# Minibinder design against DNA-N1-methyladenine dioxygenase

The target is DNA-N1-methyladenine dioxygenase from Pseudomonadota.

Target sequence: MRSLVDAPFNHVSLNLYRDENDSVAPHGDSVARLVEGQPIGILSLGEARRMSIRTRREPAHARNLQLEPGSVLIMSYESQLTHEHGIPKQTRRCGPRISLAFRCYRDLQMPAG

Starting binder: MARRLRAARVVEEDEGLRIVRIAEDDEELEARLRSYAERIRRAIREGRYEEAARTVSLLARELNEILTGGSPDSEEFAVSINDARSQ

Modelled complex:
């Protein structure tokens, strides 16, 4: 059995980016609910978008990753402590993107709201 | 013979971040992913959020098998659906 990540994912969140004006500011995912040591996996579908990546210590030195449809970004647990990521707005028109973020949460019984 | 990783290929790795292509040479998987994306988007656009969540759950189970290489028989995922907005 071949695997790219050995993680017991139990939650998925969908984020819809309708067009070039939808964005997410740089952030790290909160680790409070995450099983320590387990990664996050983000599948991209639809339109490709750039993700900005920066360290928390040097936020002015961001770099970009191209998130093409059919790709999965795997972020280590530790990267959420040391880095921030976001999806910047873009000036060029684009169609919709869907992301699916897979996580290992410690307690799925948290109130949904 | 060595087993091929047809469903997945690492294309970038740096500082705890790794990008993997999972449908590069698998036309059936690519078509399924595109079909799922269209169905999910349509359901959300039309306000059918339970259908969108169910479709996401089905897709998540398929992808979990691809990513982890061996899933329990019936992994269930808690599902959240969000619009990305300027923040």
């Amino acid at each position: 059995m071949r695997s790219l990540v050995d993680a017991p994912f139990n939650h998925v969140s969908l984020n819809l980016y309708r067009d070039e004006n939808d964005s997410v500011a740089p952030h790290g995912d909160s680790v409070a609910r995450l099983v320590e040591g387990q990664p996050i996996g983000i599948l991209s579908l639809g339109e490709a978008r750039r993700m900005s990546i920066r360290t928390r210590r040097e936020p002015a030195h961001a770099r970009n990753l191209q998130l093409e449809p059919g790709s999965v970004l795997i972020m280590s647990y530790e990267s959420q402590l040391t880095h921030e990521h976001g999806i910047p707005k873009q000036t060029r028109r684009c169609g919709p993107r869907i992301s699916l973020a897979f996580r290992c949460y410690r307690d799925l019984q948290m109130p949904a709201g | 013979m060595a087993r091929r990783l047809r469903a997945a290929r690492v294309v970038e790795e740096d500082e705890g971040l790794r990008i993997v292509r999972i449908a590069e040479d698998d036309e059936e998987l690519e078509a399924r992913l595109r079909s799922y994306a269209e169905r999910i988007r349509r359901a959300i656009r039309e306000g059918r959020y339970e259908e969108a969540a169910r479709t996401v759950s089905l897709l998540a189970r398929e992808l979990n098998e691809i990513l982890t290489g061996g899933s329990p028989d019936s992994e269930e995922f808690a599902v959240s659906i969000n619009d990305a907005r300027s923040q």

Every structure and effect reported here is a computer prediction, not a measurement.

## Step 1

The binder swaps are alanine 37 to glutamate and leucine 63 to tyrosine. Ala37 touches target Leu45, and Leu63 meets target Leu43 and Phe102. The variant shows essentially no change in predicted affinity. Both new residues keep those partners, adding target Gly46 and Val72 respectively, so there seems to be room for larger side chains.

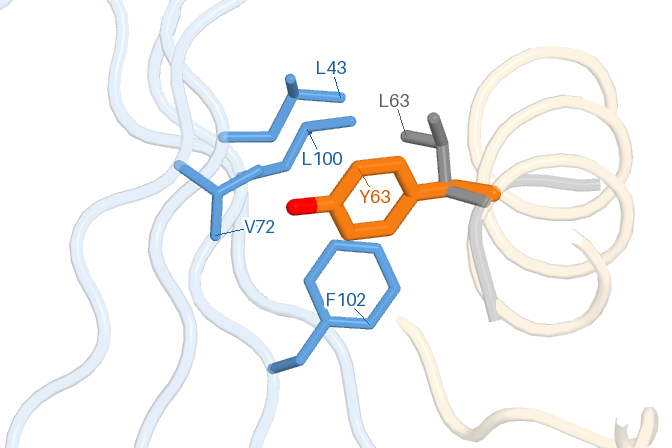
Leucine 63 to tyrosine beside target Leu43, Val72 and Phe102, with the old side chain gray, the new one orange and the target blue. Each close-up shows one of several predicted models, with close polar atoms joined by dashes; the discussion ignores those that don't recur across predictions.

## Step 2

Valine 11 goes to isoleucine and asparagine 82 to tyrosine. Val11 has no stable partner, while Asn82 hydrogen-bonds to target Leu14, Asn15 and Leu16. Binding is likely to be comparable. Tyr82 lies against target Ser13 and Asn15 and retains the backbone bonds to Leu14 and Leu16, which may matter more than the lost side-chain bonds.

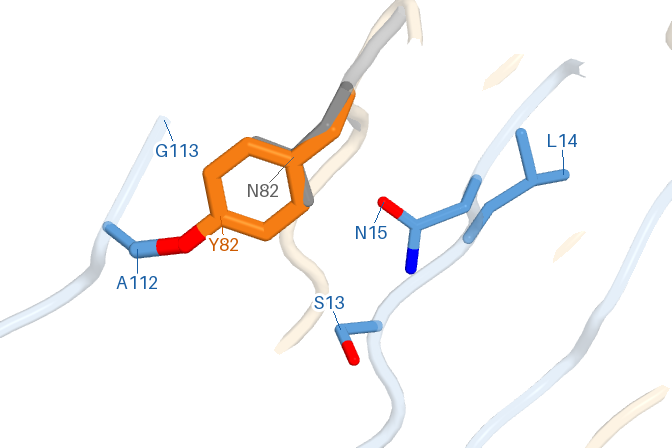
Asparagine 82 to tyrosine, with target Ser13, Leu14 and Asn15.

## Step 3

This step changes glutamate 15 to valine and glutamine 87 to methionine. Glu15 hydrogen-bonds to target His83, and Gln87 grazes target Ser23. Predicted affinity comes out even with the parent sequence. Val15 still touches His83 and gains a backbone bond to target Ser76, perhaps offsetting the lost bond. Met87 stays peripheral.

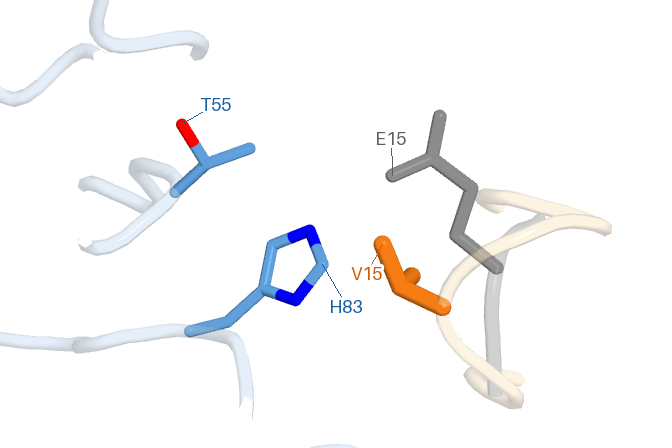
Glutamate 15 to valine, with target Thr55 and His83.

## Step 4

Leucine 67 becomes phenylalanine and glutamine 87 becomes arginine. Leu67 touches target Val72 and makes backbone bonds to target Leu4 and Val5, while Gln87 skims Ser23. The variant is expected to bind about equally well. Phe67 reaches target Phe9 and Phe102, but its backbone bond to Leu4 and some neighboring contacts disappear, suggesting an even trade. Arg87 finds no lasting partner.

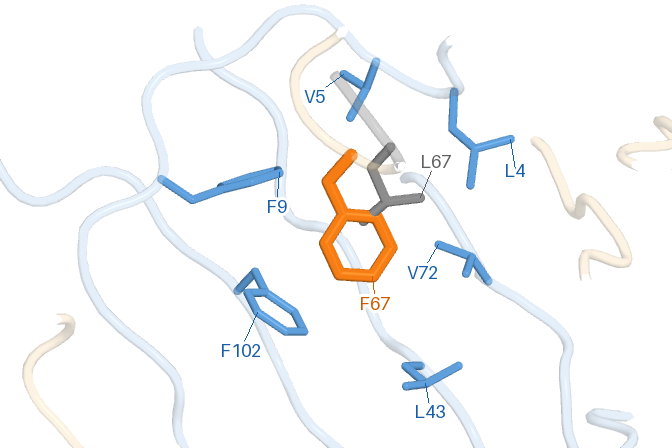
Leucine 67 to phenylalanine, with target Leu4, Phe9, Val72 and Phe102.

## Step 5

The swaps are leucine 17 to glycine and aspartate 83 to valine. Leu17 rests on target Ile53 and Met75, and Asp83 brushes target Leu16. The pair is likely neutral for binding. Gly17 gives up its hydrophobic contacts, while Val83 settles against target Leu16 and Arg18, possibly compensating.

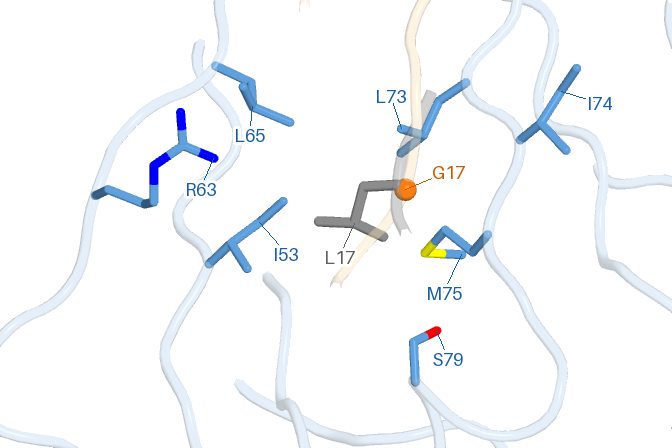
Leucine 17 to glycine, with target Ile53, Ile74 and Met75.

## Step 6

Aspartate 14 goes to threonine and leucine 17 to glycine. Asp14 forms a salt bridge with target Arg63, and Leu17 covers target Ile53 and Met75. Predicted affinity is about unchanged. Thr14 touches Arg63 without pairing charges, and Gly17 makes only slight contact. Even without Val83, the leucine side chain appears dispensable.

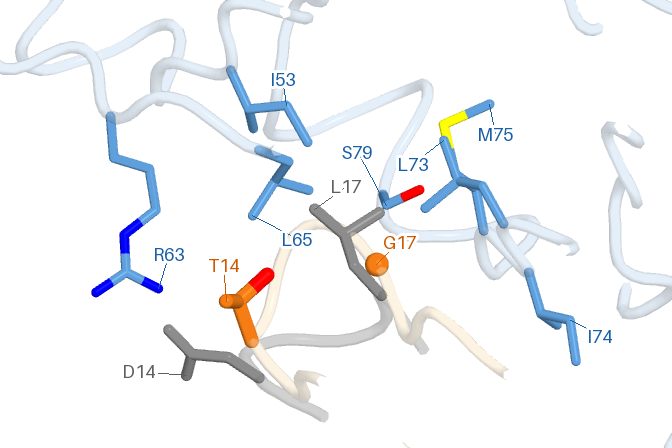
Leucine 17 to glycine and aspartate 14 to threonine, with target Ile53, Arg63 and Met75.

## Step 7

Isoleucine 40 becomes tryptophan and threonine 68 becomes asparagine. Ile40 sits against target Leu14 and Ile98, while Thr68 lightly contacts target Ser3, Val5 and Ala7. Binding is likely to be far poorer. The binder shifts, Trp40 moves toward target Leu16, Arg18 and Pro96, and Asn68 loses contact. The large ring may not fit isoleucine's space, though neither swap is tested alone.

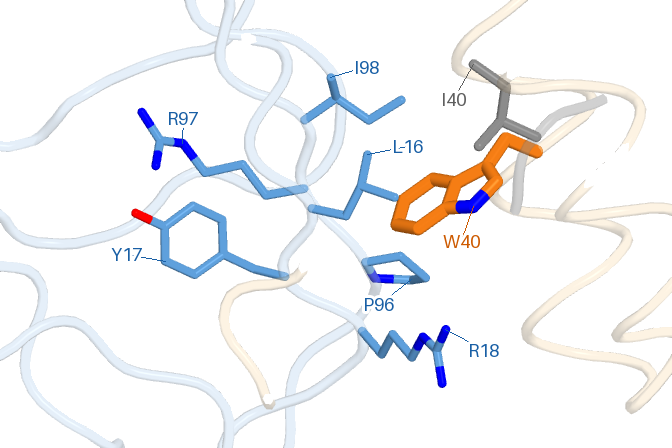
Isoleucine 40 to tryptophan, with target Leu16, Arg18, Pro96 and Ile98 and the old binder overlaid on the new pose.

## Step 8

Serine 80 goes to glutamate and alanine 84 to valine. Ser80 hydrogen-bonds to target His11 and pairs with the backbone of target Val12 and Leu14. Ala84 pairs with target Leu16 and touches Tyr17. Predicted affinity comes out ahead, and this variant becomes the parent sequence.

Both positions keep their backbone bonds, although Glu80 loses the His11 bond. Val84 spreads across target Asn15, Leu16, Tyr17, Asp22, Ser23 and Val24. Its branched side chain plausibly fills space that alanine leaves empty, but the gain belongs to the pair.

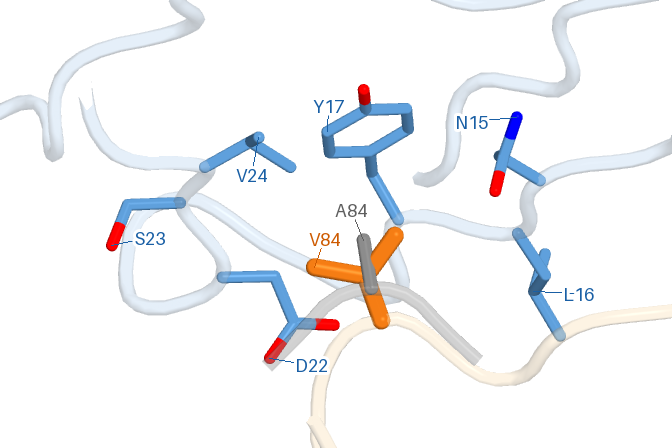
Alanine 84 to valine, with target Asn15, Tyr17, Asp22 and Val24.

## Step 9

The swaps are glycine 16 to lysine and asparagine 82 to histidine. Gly16 makes a backbone bond to target Ser76, and Asn82 bonds to target Leu14, Asn15 and Leu16. The variant should bind about as well as the parent sequence. Lys16 reaches target Glu78, Ser79 and His83, but binder Glu15 loses His83, perhaps canceling any benefit. His82, like tyrosine earlier, preserves the backbone pairing.

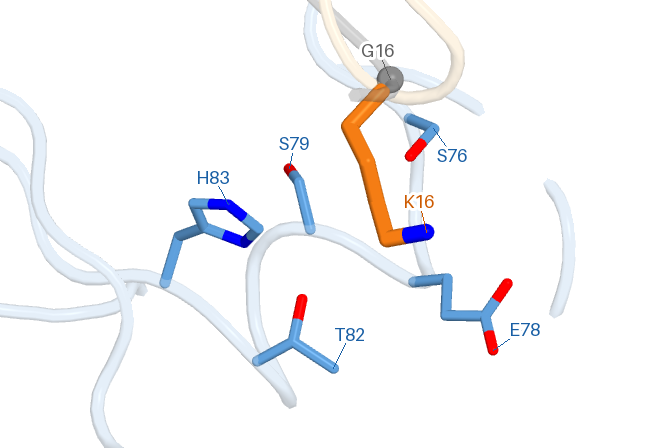
Glycine 16 to lysine, with target Ser76, Glu78, Ser79 and His83.

## Step 10

Aspartate 14 becomes asparagine and arginine 85 becomes lysine. Asp14 pairs with target Arg63, while Arg85 touches target Asp22 and the like-charged Arg18. The change is predicted to be neutral. Both replacements make only glancing contacts, again suggesting that the Asp14 salt bridge contributes little.

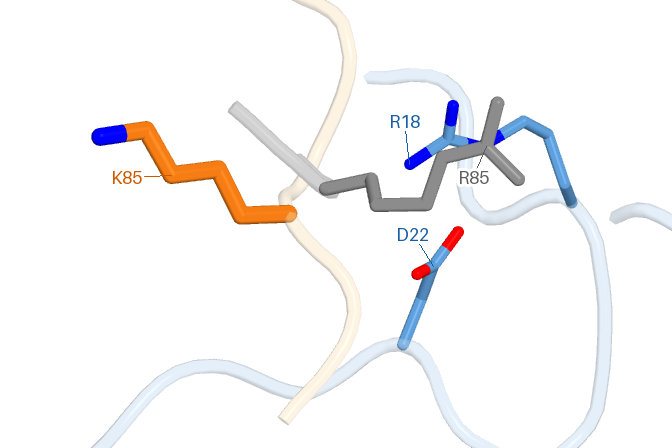
Arginine 85 to lysine, with target Arg18 and Asp22.

## Step 11

Isoleucine 22 goes to tyrosine and alanine 78 to glutamine. Ile22 touches target Val72 and bonds to the Gly70 backbone. Ala78 pairs with target Asn10 and Val12 and touches His11 and Leu108. Computed affinity hardly moves. Tyr22 adds target Leu4, Leu43 and Ser71, and Gln78 bonds to the Leu108 backbone. Losses nearby, including binder Phe77 on target Val12, may offset these additions.

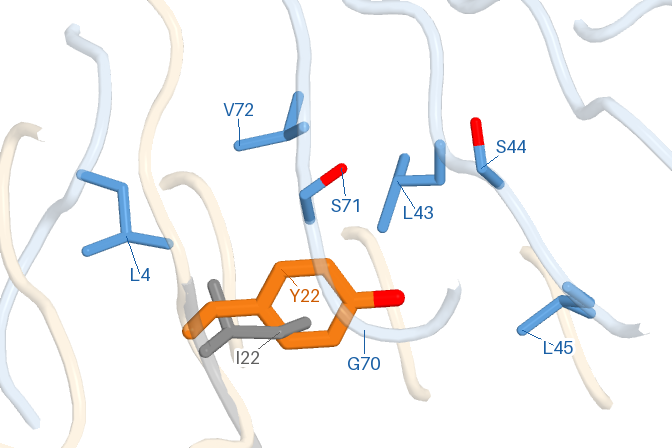
Isoleucine 22 to tyrosine, with target Leu4, Leu43, Gly70 and Val72.

## Step 12

This step changes isoleucine 44 to leucine and leucine 67 to isoleucine. Ile44 touches target Leu16, and Leu67 engages target Leu4, Val5 and Val72. Expected binding is comparable. Leu44 sits more loosely, while Ile67 keeps the backbone bonds and the Val72 contact, as might be expected of such similar side chains.

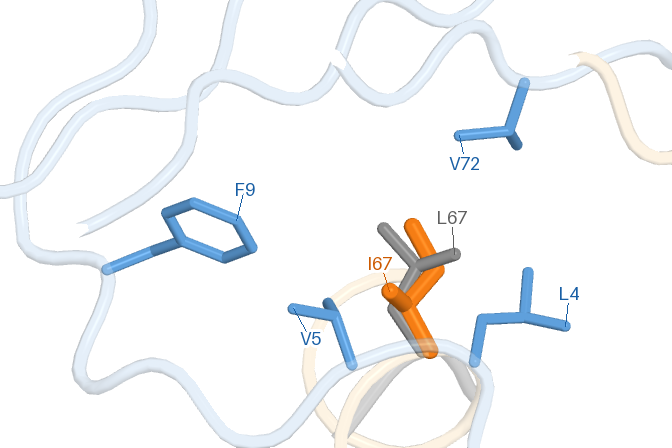
Leucine 67 to isoleucine, with target Leu4, Val5 and Val72.

## Step 13

Leucine 17 and leucine 33 each become proline. Leu17 lies on target Ile53 and Met75, and Leu33 on target Leu45. Predicted affinity falls far behind the parent sequence. Pro17 touches target Ser79 instead, Pro33 has no steady partner, and binder Glu12 and Glu15 lose their bonds to target Arg63 and His83. Because glycine is tolerated at 17, lost bulk there is an unlikely cause. Proline lacks a backbone NH and probably distorts the strand at 17, the helix at 33, or both.

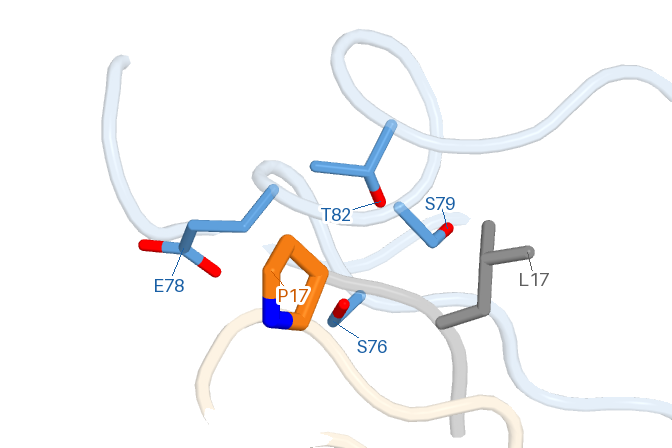
Leucine 17 to proline, with target Ser76, Glu78 and Ser79 and the old binder overlaid on the new pose.

## Step 14

Isoleucine 19 goes to threonine and alanine 78 to methionine. Ile19 touches target Leu65, while Ala78 pairs with target Asn10 and Val12. The model has the variant binding equally well. Thr19 only skims the target, and Met78 keeps the backbone pairing, which seems to be the main job of position 78.

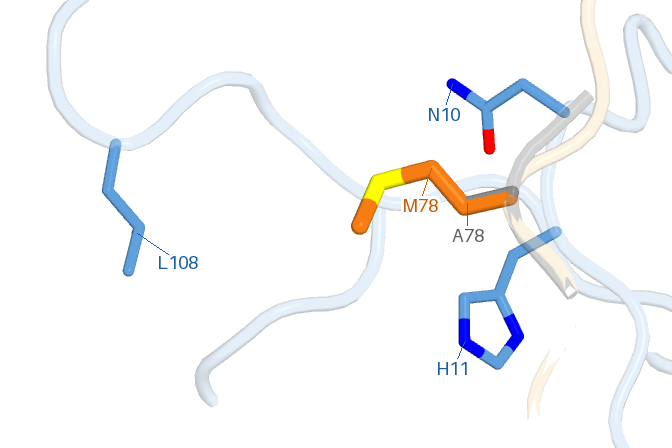
Alanine 78 to methionine, with target Asn10, His11 and Leu108.

## Step 15

The swaps are alanine 37 to lysine and valine 56 to glutamine. Ala37 meets target Leu45, and Val56 meets target Val12 and Leu14. The pair is likely to be strongly detrimental to binding. Lys37 trades Leu45 for target Gly46, Gln56 loses Val12, and binder Ile40 and Ala60 also lose hydrophobic contacts. A polar amide in this greasy patch is a plausible cause, especially as position 37 accepts glutamate in step 1, but lysine cannot be ruled out.

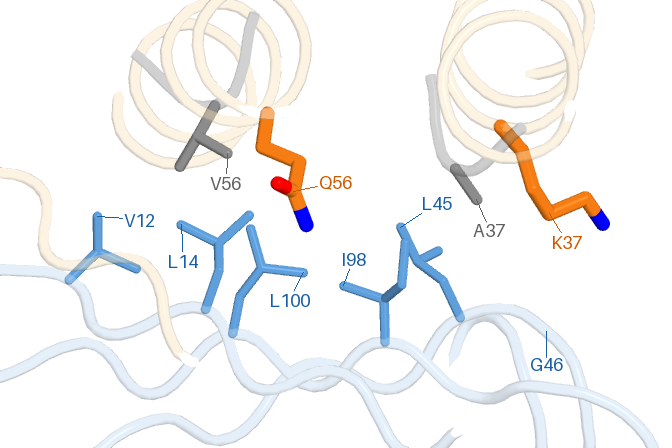
Valine 56 to glutamine and alanine 37 to lysine, with target Val12, Leu14, Leu45 and Gly46.

## Step 16

Isoleucine 19 becomes leucine and isoleucine 22 becomes tyrosine. Ile19 touches target Leu65, and Ile22 engages target Gly70 and Val72. The variant shows a gain in predicted affinity and becomes the parent sequence.

Leu19 moves to target Leu73, Tyr22 spans target Leu4, Leu43, Ser71 and Val72, and binder Ala23 adds a backbone bond to Gly70. Tyr22 makes the same contacts in step 11 without a gain, so the benefit may come from Leu19 or from the combination.

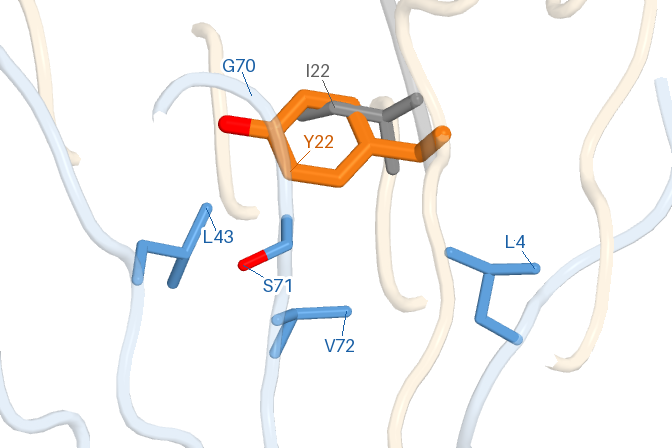
Isoleucine 22 to tyrosine, with target Leu4, Leu43, Ser71 and Val72.

## Step 17

Arginine 34 goes to glutamine and leucine 63 to valine. Arg34 has no stable partner, while Leu63 touches target Leu43 and Phe102. Binding is likely to be comparable, and the parent sequence stays. Val63 keeps both partners and Gln34 bonds to the target Gly46 backbone, but binder Ala23 loses its Gly70 bond, which may balance that addition.

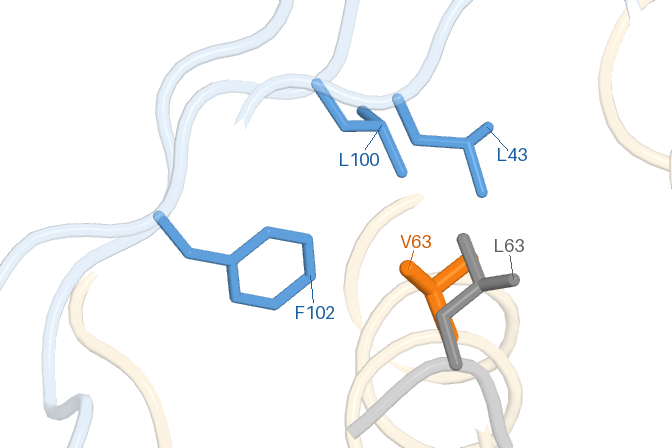
Leucine 63 to valine, with target Leu43, Leu100 and Phe102.

## Final design and design guidance

The best design combines steps 8 and 16, carrying Leu19, Tyr22, Glu80 and Val84. It is predicted to bind better than the starting binder, with a confidently modelled interface.

Final sequence: MARRLRAARVVEEDEGLRLVRYAEDDEELEARLRSYAERIRRAIREGRYEEAARTVSLLARELNEILTGGSPDSEEFAVEINDVRSQ

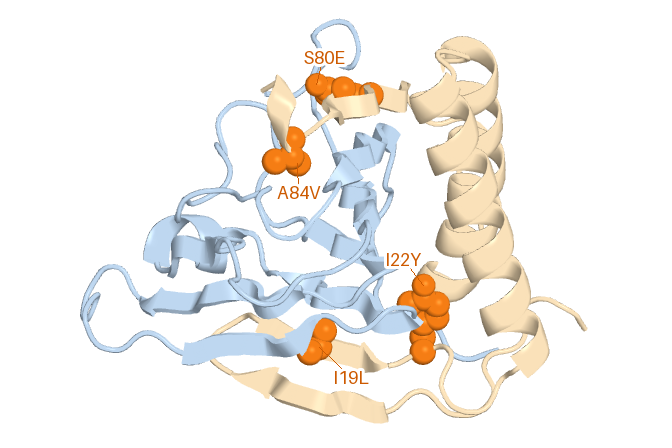
The final complex, with the target pale blue, the binder pale orange and the changed side chains as orange spheres.

The predictions favor a binder that pairs its backbone with two stretches of the target. Binder residues 78 to 84 follow target Asn10 to Leu16, and binder residues 16 to 23 follow target Gly70 to Ser76. Side chains at 17, 78 and 82 can vary widely. The gains come with valine at 84 alongside glutamate at 80, and leucine at 19 alongside tyrosine at 22.

The binder's helices supply hydrophobic side chains at 33, 40, 56, 60, 63 and 67, facing target Val12, Leu14, Leu43, Leu45, Val72, Ile98 and Phe102. Positions 63 and 67 accept aliphatic or aromatic residues, while the polar contacts at 14 and 15 appear optional.

The predictions argue against proline in the paired strand or first helix, tryptophan at 40 together with asparagine at 68, and glutamine at 56 together with lysine at 37. Each warning rests on a double swap, so the individual cause remains uncertain.